Reworking a nanobody against a Halomonas methyltransferase: a review of the changes and their predicted effects

The target is a class I SAM-dependent methyltransferase from Halomonas, an enzyme of the family that transfers methyl groups from S-adenosylmethionine; the sequence used may be only one domain of it. Nothing here was tested in the lab: the structures were computed, and each effect was called from a structure prediction model's view of the interface.

Target sequence: MNHGTYYERSKQLDLYPHLRESVERLTGELPRTAIDMGCGAGRNALFLVERGYRVHAFDHHPLAIERLQEAGKAHLGSSLFTSQARFDEFEYPPASLITACMSLFFCHPDVFTTVWHRLTQSLSSGGMFCGHFMGPDDTWAQDESRHLTIHTPATLSTLFADDYHVITLQEQSRAGMTLMGKNKHWHTYSAILQKR

The site brings together several stretches of the target. Near the N-terminus lie H3, Y6, Y7, S10 and L13. A loop with G40 and A41 leads to R43, and a helix offers L63, A64, E66, R67 and E70. M102, W140 and W186 form a greasy, aromatic corner, and the strand and loop from M177 to G181 supply another largely apolar edge. The surface is therefore mixed, with apolar patches broken up by charged arginines and glutamates.

The binder is a nanobody of 118 residues, numbered here straight along the chain, not by an antibody scheme.

Starting binder: QVQLVESGGGLVQAGGSLRLSCAASGSSLRFYIVGWYRQAPGKQRDFLAVITTDGSTKYADSVKGRFTISRDNAKNTAYLQMNSLKVEDTAVYYCAAQFPFDHVVIYWGQGTQVTVSS

Folding the sequences together gives this model.
């Protein structure tokens, strides 16, 4: 077994089991419409398209949108809809599933509350949110110039209290390394939430 | 997603040169940051060089001036030109790719052996 390659990818790809669980918890009564916030390489968007979802995917980086359009070309305009937008620029359509995996903590703290309210309002009763939040021990959380939105278990509890039933909240804290060989400590919370 | 296959490794005498290739499939390499790494027996995997999507490069101090990373997006391939090879360069060499806005997932090749004899 190639321990280094498989282990690193497996830990990073834990998002798929978490996303897969969210899909499995949705009943067949809700429309299969999803939003992929900060879609990046498009992995979540394409996973959902393959499972019959109409997916609205957005990212502020034009290369991310170009990559997703290349990979999902057969689905564009039918089950895959892409937008180049920041979190506070995107117009959130109604959805039964919202995914923000390794993305939402890049939302600027000054607009985070607005973005959270918008995505919460767009999510159907009984719908699912699946995503990650960044904790204070993350290497990037110490760099104020990044303007990341950082949470603790207490602030997450407050964030979720009024509108969500918390299905899963799992803390991950581990050492890692960037592609450029720099040390990176990851501190994240993986969440599966169901809208009341 | 992207799959990577390294080639061009082999046996070379000290002072010699090798060019490693990293052929990509399943996705266009133009979307990815590409890096080269090596791992000698019993040691951790070491960073050597990286090339960004816009062509900017960075090198580890141990190889600067001797190694050159490049890419040919039309051939969906990245390269590591290794000159003035030393015995301590003996290792398995890996290429890796990461989408610049996916801060978590790194795709690795299987590796190619480089052996430098004195």
């Amino acid at each position: 077994m190639n321990h280094g390659t498989y282990y690193e990818r497996s830990k990073q790809l834990d998002l798929y089991p978490h996303l897969r669980e969210s899909v499995e918890r949705l009943t067949g009564e809700l429309p299969r419409t999803a939003i992929d916030m900060g879609c990046g390489a498009g992995r979540n968007a394409l996973f959902l398209v393959e499972r019959g979802y109409r997916v609205h995917a957005f990212d502020h980086h034009p290369l991310a949108i170009e990559r997703l359009q290349e990979a999902g070309k057969a689905h564009l305009g039918s089950s895959l809809f892409t937008s180049q937008a920041r979190f506070d620029e995107f117009e959130y359509p109604p959805a039964s599933l919202i995914t923000a995996c390794m993305s939402l903590f890049f939302c600027h703290p000054d607009v985070f509350t607005t973005v959270w309210h918008r995505l919460t309002q767009s999510l159907s009763s009984g719908g699912m949110f699946c995503g990650h939040f960044m904790g204070p021990d993350d290497t990037w959380a110490q760099d104020e110039s990044r303007h990341l939105t950082i949470h603790t278990p207490a602030t997450l509890s407050t964030l979720f209290a009024d509108d969500y039933h918390v299905i899963t909240l799992q803390e991950q804290s581990r050492a890692g390394m960037t592609l450029m060989g720099k040390n990176k400590h990851w501190h994240t919370y993986s969440a599966i939430l169901q809208k009341r | 997603q992207v799959q990577l296959v390294e080639s061009g490794g082999g046996l070379v005498q000290a002072g010699g040169s090798l060019r490693l290739s990293c052929a990509a499939s399943g996705s266009s390499l133009r979307f990815y940051i590409v890096g080269w790494y090596r791992q000698a027996p019993g040691k951790q995997r070491d960073f050597l060089a990286v090339i960004t999507t816009d062509g900017s490069t960075k090198y580890a101090d141990s190889v600067k001036g001797r190694f050159t990373i490049s890419r040919d997006n039309a051939k969906n391939t990245a390269y590591l030109q290794m000159n003035s090879l030393k015995v301590e360069d003996t290792a398995v060499y890996y290429c890796a790719a990461q989408f610049p806005f996916d801060h978590v997932v790194i795709y690795w090749g299987q590796g190619t052996q480089v052996t430098v004899s004195s």

In the starting model, CDR1 sat over the target's 63–70 helix, with F31 against L63, E66, R67 and E70 and R30 in a salt bridge with E66. CDR3 filled the middle of the site, while Y37 and F47 from the framework and V50 from CDR2 faced the target's L179, M180 and G181. This was the first incumbent.

The first mutant carried H103→F, in CDR3. The change and its modelled consequence for complex formation with the target: no real difference. H103 had lain against the target's F106, W140 and W186, and F103 lay against the same residues. One aromatic ring probably stood in for another among aromatic neighbours. The binder's F47 lost its contact with the target's M180. H103 stayed in the incumbent.

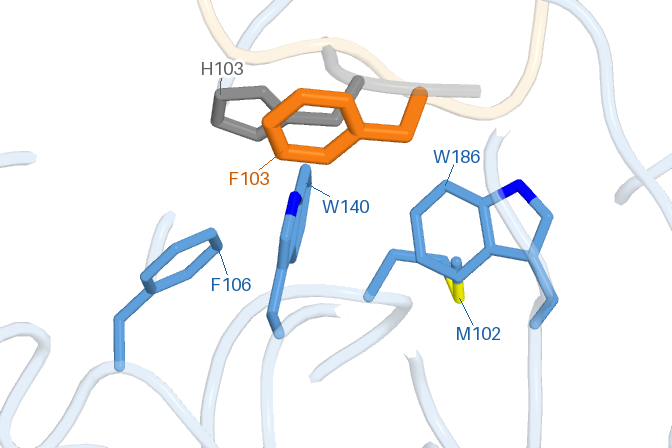
H103→F in close-up, with the old side chain in gray, the new one in orange and the target's M102, F106, W140 and W186 in blue. The close-ups each come from a single predicted structure, whose polar contacts are dashed; the text follows the consensus of the predictions, so the two can differ.

The next mutant combined S28→Y and Y32→W in CDR1 with V105→L in CDR3. Taken together, these changes may well let the binder hold the target as tightly as the incumbent, by prediction. S28 had hydrogen-bonded to the target's E70, and Y28 lay against that residue instead. Y32 had hydrogen-bonded to R67, which W32 only grazed. V105 had rested on R43; L105 made only slight contact with Q12 and R43. Elsewhere, the binder's D102 lost its salt bridge with R43, while its R45 and W108 gained contact with Y7. The new apolar contacts may have offset the lost polar ones, but the set does not show what each change did. None was kept.

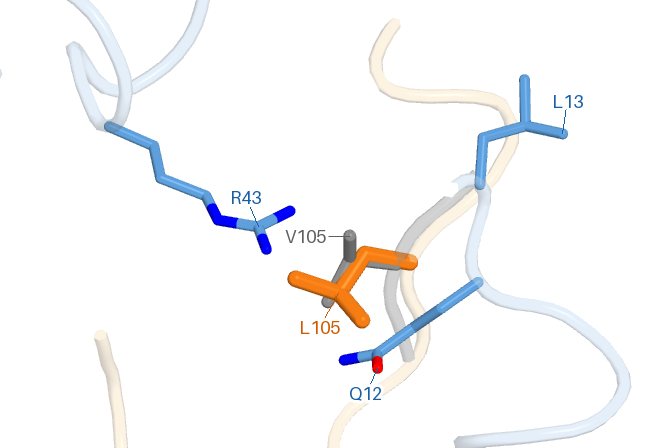
V105→L in close-up, with the target's Q12, L13 and R43.

F31→M, in CDR1, was then tried alone. In the binder, it is expected to lower affinity for the target. F31 had covered L63, E66, R67 and E70 on the target's helix; M31 reached only E66 and R67. The hydrogen bond from S28 to E70 also went, although V105 picked up L13. A likely reason is that methionine lacks the broad aromatic face that phenylalanine lays over this helix. F31 stayed.

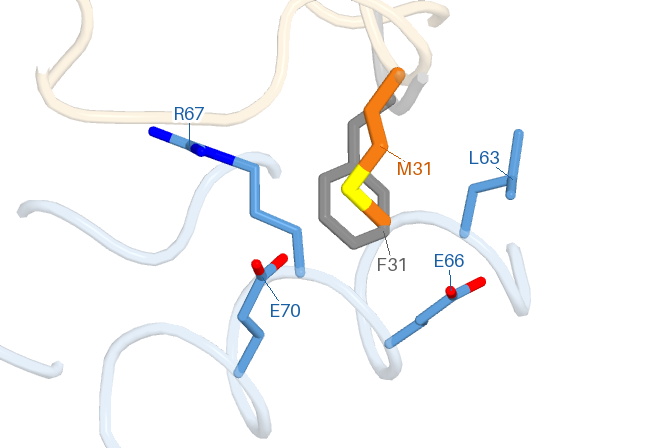
F31→M in close-up, with the target's L63, E66, R67 and E70.

Mutant: V50→F and K58→I in CDR2, F99→W in CDR3; predicted classification: strongly affinity-reducing. In the incumbent, V50 sat against the target's M180, K58 touched the same residue lightly, and F99 lay among G40, A41, L63, A64 and R67. The model could not place the mutant reliably, so there are no new contacts to compare. Tryptophan's greater size may have been hard to fit at position 99, but nothing separates the three changes. The incumbent was unchanged.

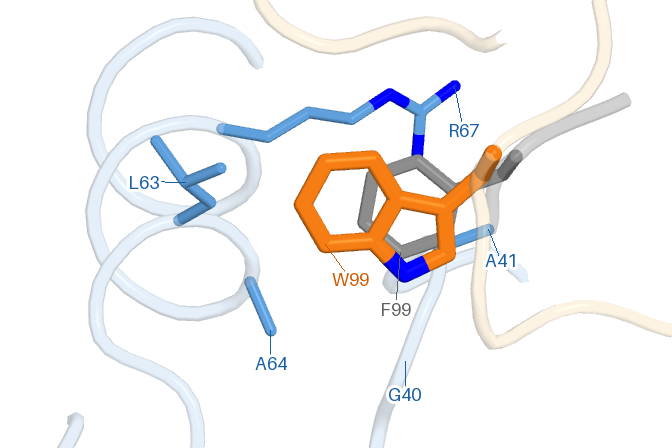
F99→W in close-up, with the target's G40, A41, L63, A64 and R67.

Next came S28→H and F31→L in CDR1, with H103→M in CDR3. With these changes, the predicted hold of the binder on the target loosens. The incumbent's S28 had bonded to E70, F31 had covered the 63–70 helix, and H103 had sat against F106, W140 and W186. Again the model gave no dependable placement. Both F31 and H103 gave up a ring for a flexible aliphatic chain, which may have weakened the fit, though their shares cannot be told apart. None of the three was carried forward.

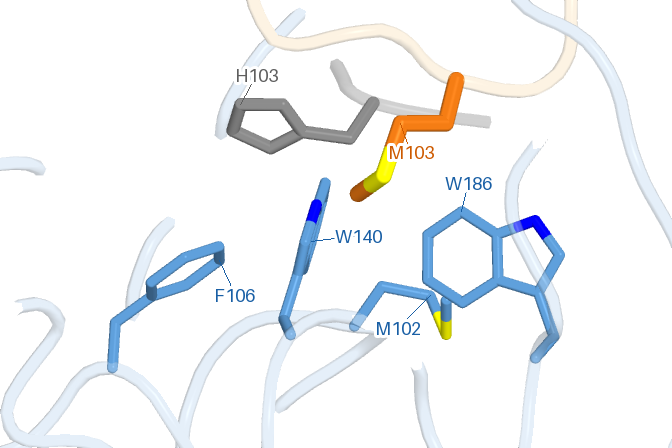
H103→M in close-up, with the target's M102, F106, W140 and W186.

The following mutant joined V50→G in CDR2 to H103→F and I106→W in CDR3. The combination and its modelled consequence for complex formation with the target: a gain. G50 kept only a trace of V50's contact with M180. F103 held the target's F106, W140 and W186 and added M102. I106 had only brushed L179, whereas W106 lay against Y7, M177, T178 and L179. The binder's I33 also gained M180, while S28 lost its bond to E70 and Y37 its contact with L179. The large apolar surface of W106 is a plausible source of the gain, since H103→F alone had made no real difference, but V50→G was not isolated. G50, F103 and W106 all entered the incumbent.

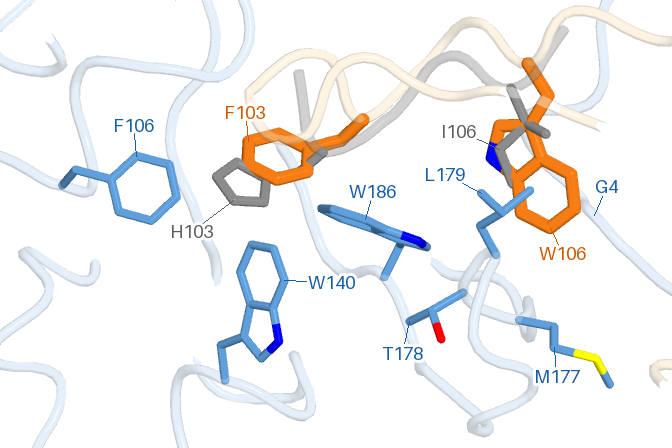
H103→F and I106→W in close-up, with the target's G4, F106, W140, M177, T178, L179 and W186.

From there, G50→V, V105→T and W106→I were combined. Taken together, they may well make the binder hold the target less tightly than the incumbent, according to the model. V50 regained M180, but I106 kept only L179 and lost Y7, M177 and T178. T105 made slight contact with R43, where V105 had rested on L15 and R43. Y37 regained L179, while F47 and K58 lost M180. The smaller side chain at 106 probably covered too little of the target, though the three changes were not separated. The incumbent kept G50, V105 and W106.

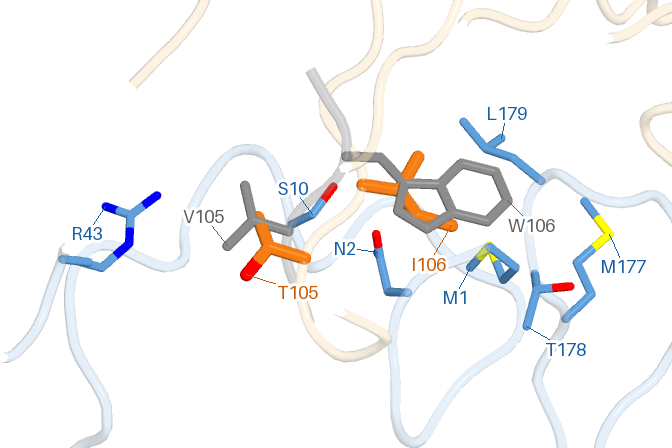
V105→T and W106→I in close-up, with the target's M1, N2, S10, R43, M177, T178 and L179.

F99→Y, in CDR3, was made alone. In the binder, it is expected to raise affinity for the target. F99 had lain against G40, A41, L63, A64 and R67; Y99 touched fewer of these, keeping A41 and R67, but added a hydrogen bond to R67. F101 gained G40 and A41, and the side chain of K58 bonded to the backbone of M180. In exchange, Y32 lost its bond to R67 and F103 its contact with M102. Tyrosine's hydroxyl probably helped by giving the charged arginine a polar partner while the ring remained. Y99 joined the incumbent.

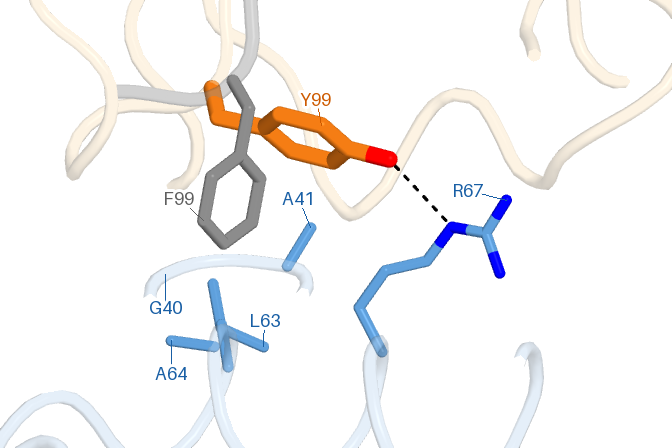
F99→Y in close-up, with the target's G40, A41, L63, A64 and R67.

Mutant: V105→I, in CDR3, alone; predicted classification: strongly affinity-reducing. V105 had only skimmed the target's S10 and R43, while I105 settled against L15 and R43. Elsewhere, K58 lost its bond to the backbone of M180, and F101 lost A41. Those losses may have contributed, but the contacts do not really explain so large a drop from one added methylene. V105 stayed.

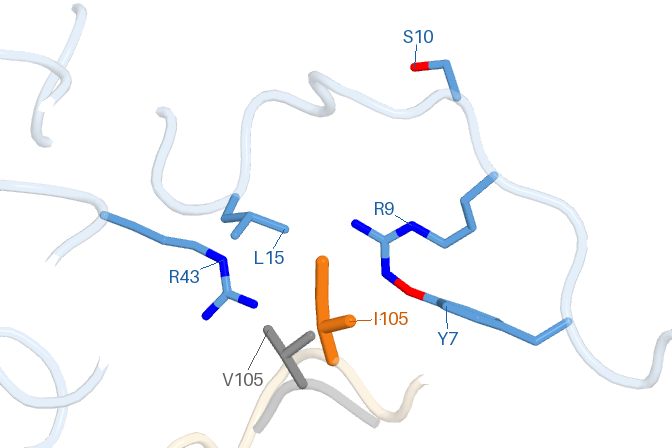
V105→I in close-up, with the target's Y7, R9, S10, L15 and R43.

V105→I then appeared again, this time with V104→W in CDR3 and G50→Y in CDR2. With this set, the predicted hold of the binder on the target tightens. The binder shifted in its placement. Y50 reached L179, where G50 had only touched M180 lightly; W104 kept V104's contact with M102 and added W186; I105 now lay against L13. In the framework, Y37 gained M177, R45 gained Y6 and F47 gained L179. I33 lost M180, F47 lost G181, and the side chain of Y37 lost its bond to the backbone of T178. The added aromatic surface at 50 and 104 may have outweighed these losses, but the set does not divide the credit. Y50, W104 and I105 entered the incumbent.

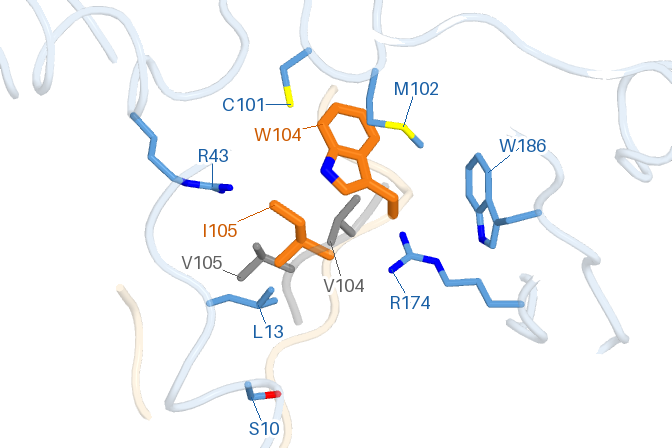
V104→W and V105→I in close-up, with the target's S10, L13, R43, C101, M102, R174 and W186.

The next mutant brought together F31→I in CDR1 with W104→V and W106→I in CDR3. The combination and its modelled consequence for complex formation with the target: a large loss. I31 kept only R67 of the helix contacts, V104 lost W186, and I106 kept L179 but not M177 or T178. The backbone hydrogen bond from position 106 to S10 also went. The placement shifted again: R30 lost its salt bridge with E70, R45 lost Y6 and F47 lost L179. Y37, Y50 and Q98 made some new contacts with L179 or M180. Three aromatic side chains had given way to smaller aliphatic ones, which probably left the target less well covered. The incumbent kept all three.

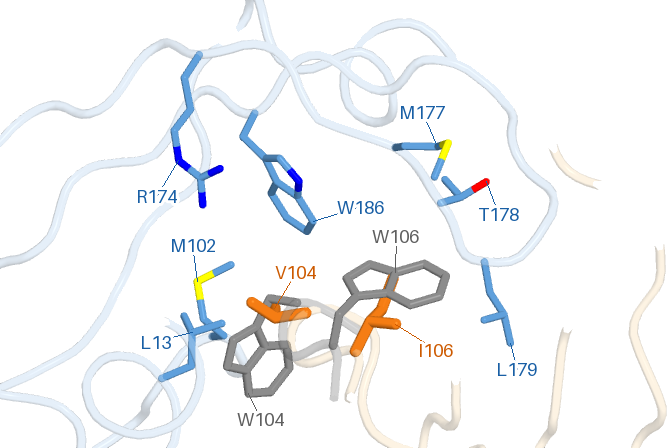
W104→V and W106→I in close-up, with the target's L13, M102, R174, M177, T178, L179 and W186.

Y50→V in CDR2 was next combined with F101→Y and W104→G in CDR3. Taken together, these changes may well make the binder hold the target far less tightly than the incumbent, by prediction. Y50 had sat against L179, F101 among G40, A41, H61, L63 and A64, and W104 against M102 and W186. No trustworthy placement of the mutant emerged. Glycine leaves no side chain to cover M102 and W186, a likely part of the problem, but the effect of F101→Y cannot be read separately. None was kept.

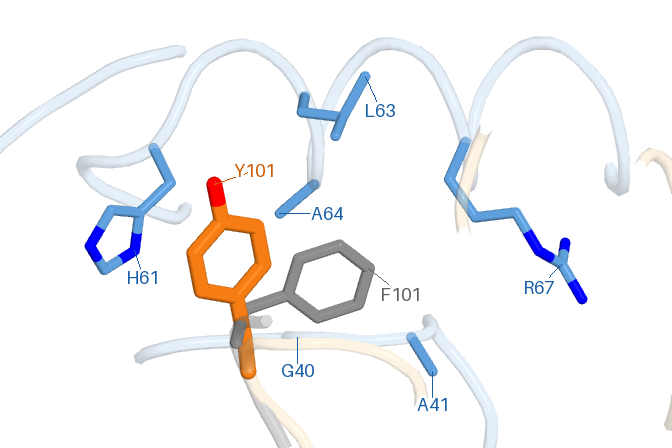
F101→Y in close-up, with the target's G40, A41, H61, L63, A64 and R67.

F31→D and I33→P in CDR1 were then joined by F101→L in CDR3. In the binder, the set is expected to lower affinity for the target sharply. F31 had covered L63, E66, R67 and E70, I33 had rested on L179, and F101 had filled the space around G40, A41, H61, L63 and A64. The model found no reliable placement. An acidic residue at 31 would probably be unwelcome near E66 and E70, although the other two changes may have mattered as much. The incumbent stood.

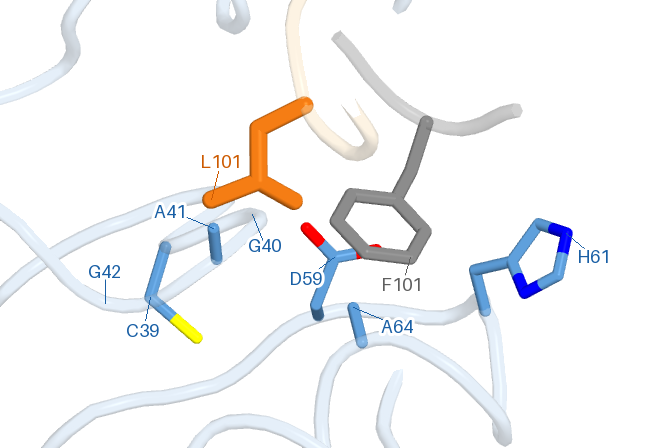
F101→L in close-up, the variant laid onto the earlier design's pose, with the target's C39, G40, A41, G42, D59, H61 and A64.

Mutant: K58→D in CDR2, Y99→H and F103→I in CDR3; predicted classification: affinity-reducing. D58 kept only a faint contact with M180. H99 still lay against R67 but lost both the hydrogen bond to it and the contact with A41. I103 continued to touch W140. In the framework, Y37 lost M177, R45 lost Y6 and F47 lost L179. The missing bond to R67 is one plausible cause, but the changes came together. K58, Y99 and F103 remained.

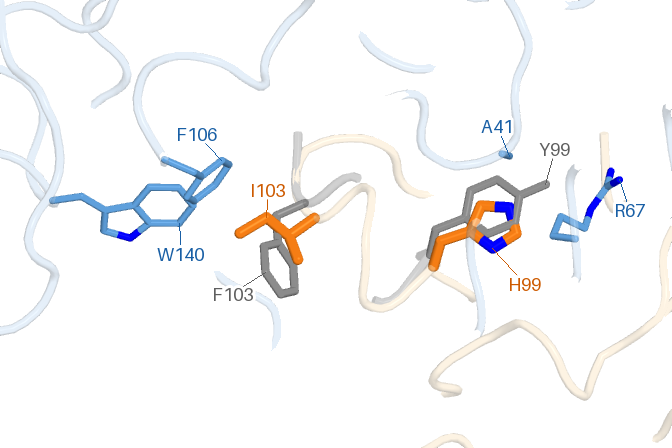
Y99→H and F103→I in close-up, with the target's A41, R67, F106 and W140.

The last mutant held I33→R in CDR1 with Q98→P and F101→T in CDR3. With these changes, the predicted hold of the binder on the target loosens greatly. I33 had rested on L179, Q98 had made slight contact with the same residue, and F101 had filled its place among G40, A41, H61, L63 and A64. The mutant could not be placed with confidence. Threonine is smaller and more polar than phenylalanine, so it probably covered that patch poorly, but the set does not isolate it. None was adopted.

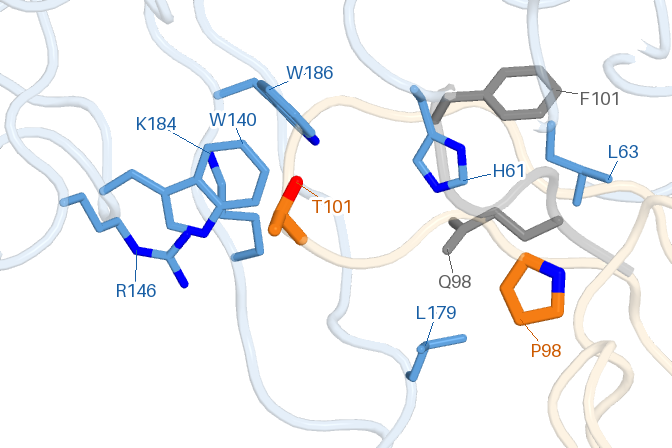
Q98→P and F101→T in close-up, the variant laid onto the earlier design's pose, with the target's H61, L63, W140, R146, L179, K184 and W186.

The incumbent at the end, and the best design overall, was therefore the one with Y50, Y99, F103, W104, I105 and W106. It is predicted to be far better than the starting binder, with a confidently modelled interface.

Final binder: QVQLVESGGGLVQAGGSLRLSCAASGSSLRFYIVGWYRQAPGKQRDFLAYITTDGSTKYADSVKGRFTISRDNAKNTAYLQMNSLKVEDTAVYYCAAQYPFDFWIWYWGQGTQVTVSS

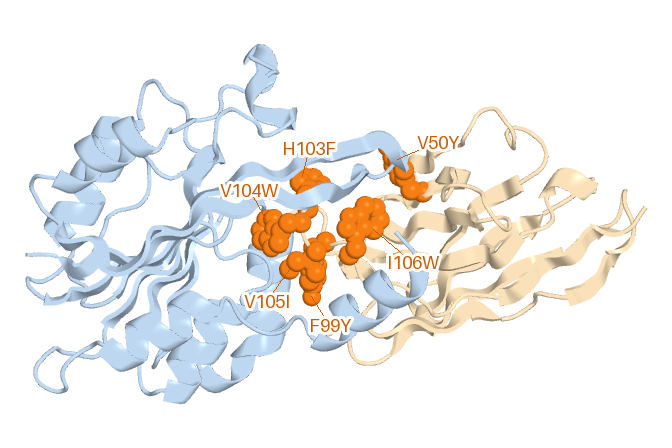
The whole final complex, with the target in pale blue, the binder in pale orange and the side chains that differ from the start as orange spheres.

For the next binder against this target, the predictions favor a broad aromatic interface with a few well-placed polar contacts. Position 31 wants phenylalanine over the target's 63–70 helix: methionine was worse alone, and leucine, isoleucine and aspartate all appeared in losing sets. Position 99 wants tyrosine, which can both lie against R67 and hydrogen-bond to it. That is the clearest single gain; tryptophan and histidine there appeared only in losing combinations.

Phenylalanine is the safest choice at 101, facing G40, A41, H61, L63 and A64. Tyrosine, leucine and threonine all came in sets that fell badly, though none was tested alone. Tryptophan at 106, against M177, T178 and L179, and at 104, against M102 and W186, arrived in winning sets, and smaller replacements appeared only in losing ones. At 103 an aromatic ring suits the W140 corner: histidine and phenylalanine were equivalent when compared directly, while methionine and isoleucine came in losing sets.

Other positions need more caution. Isoleucine at 105 was harmful alone yet part of a later gain, so its value seems to depend on its surroundings. Position 50 accepted valine, glycine and tyrosine in successive incumbents, so no firm rule follows. I33 and K58 are best left alone for now, since their replacements appeared only in losing sets. The final model also shows R30 in salt bridges with E66 and E70, the side chain of D102 bonded to the backbone of A41, and the backbones of W106 and W108 bonded to S10. None of those residues was itself changed to test these contacts, apart from the side chain at 106, so they are reasonable to preserve but unproven. Above all, the predictions advise against trimming the large aromatic side chains or placing an acid beside E66 and E70.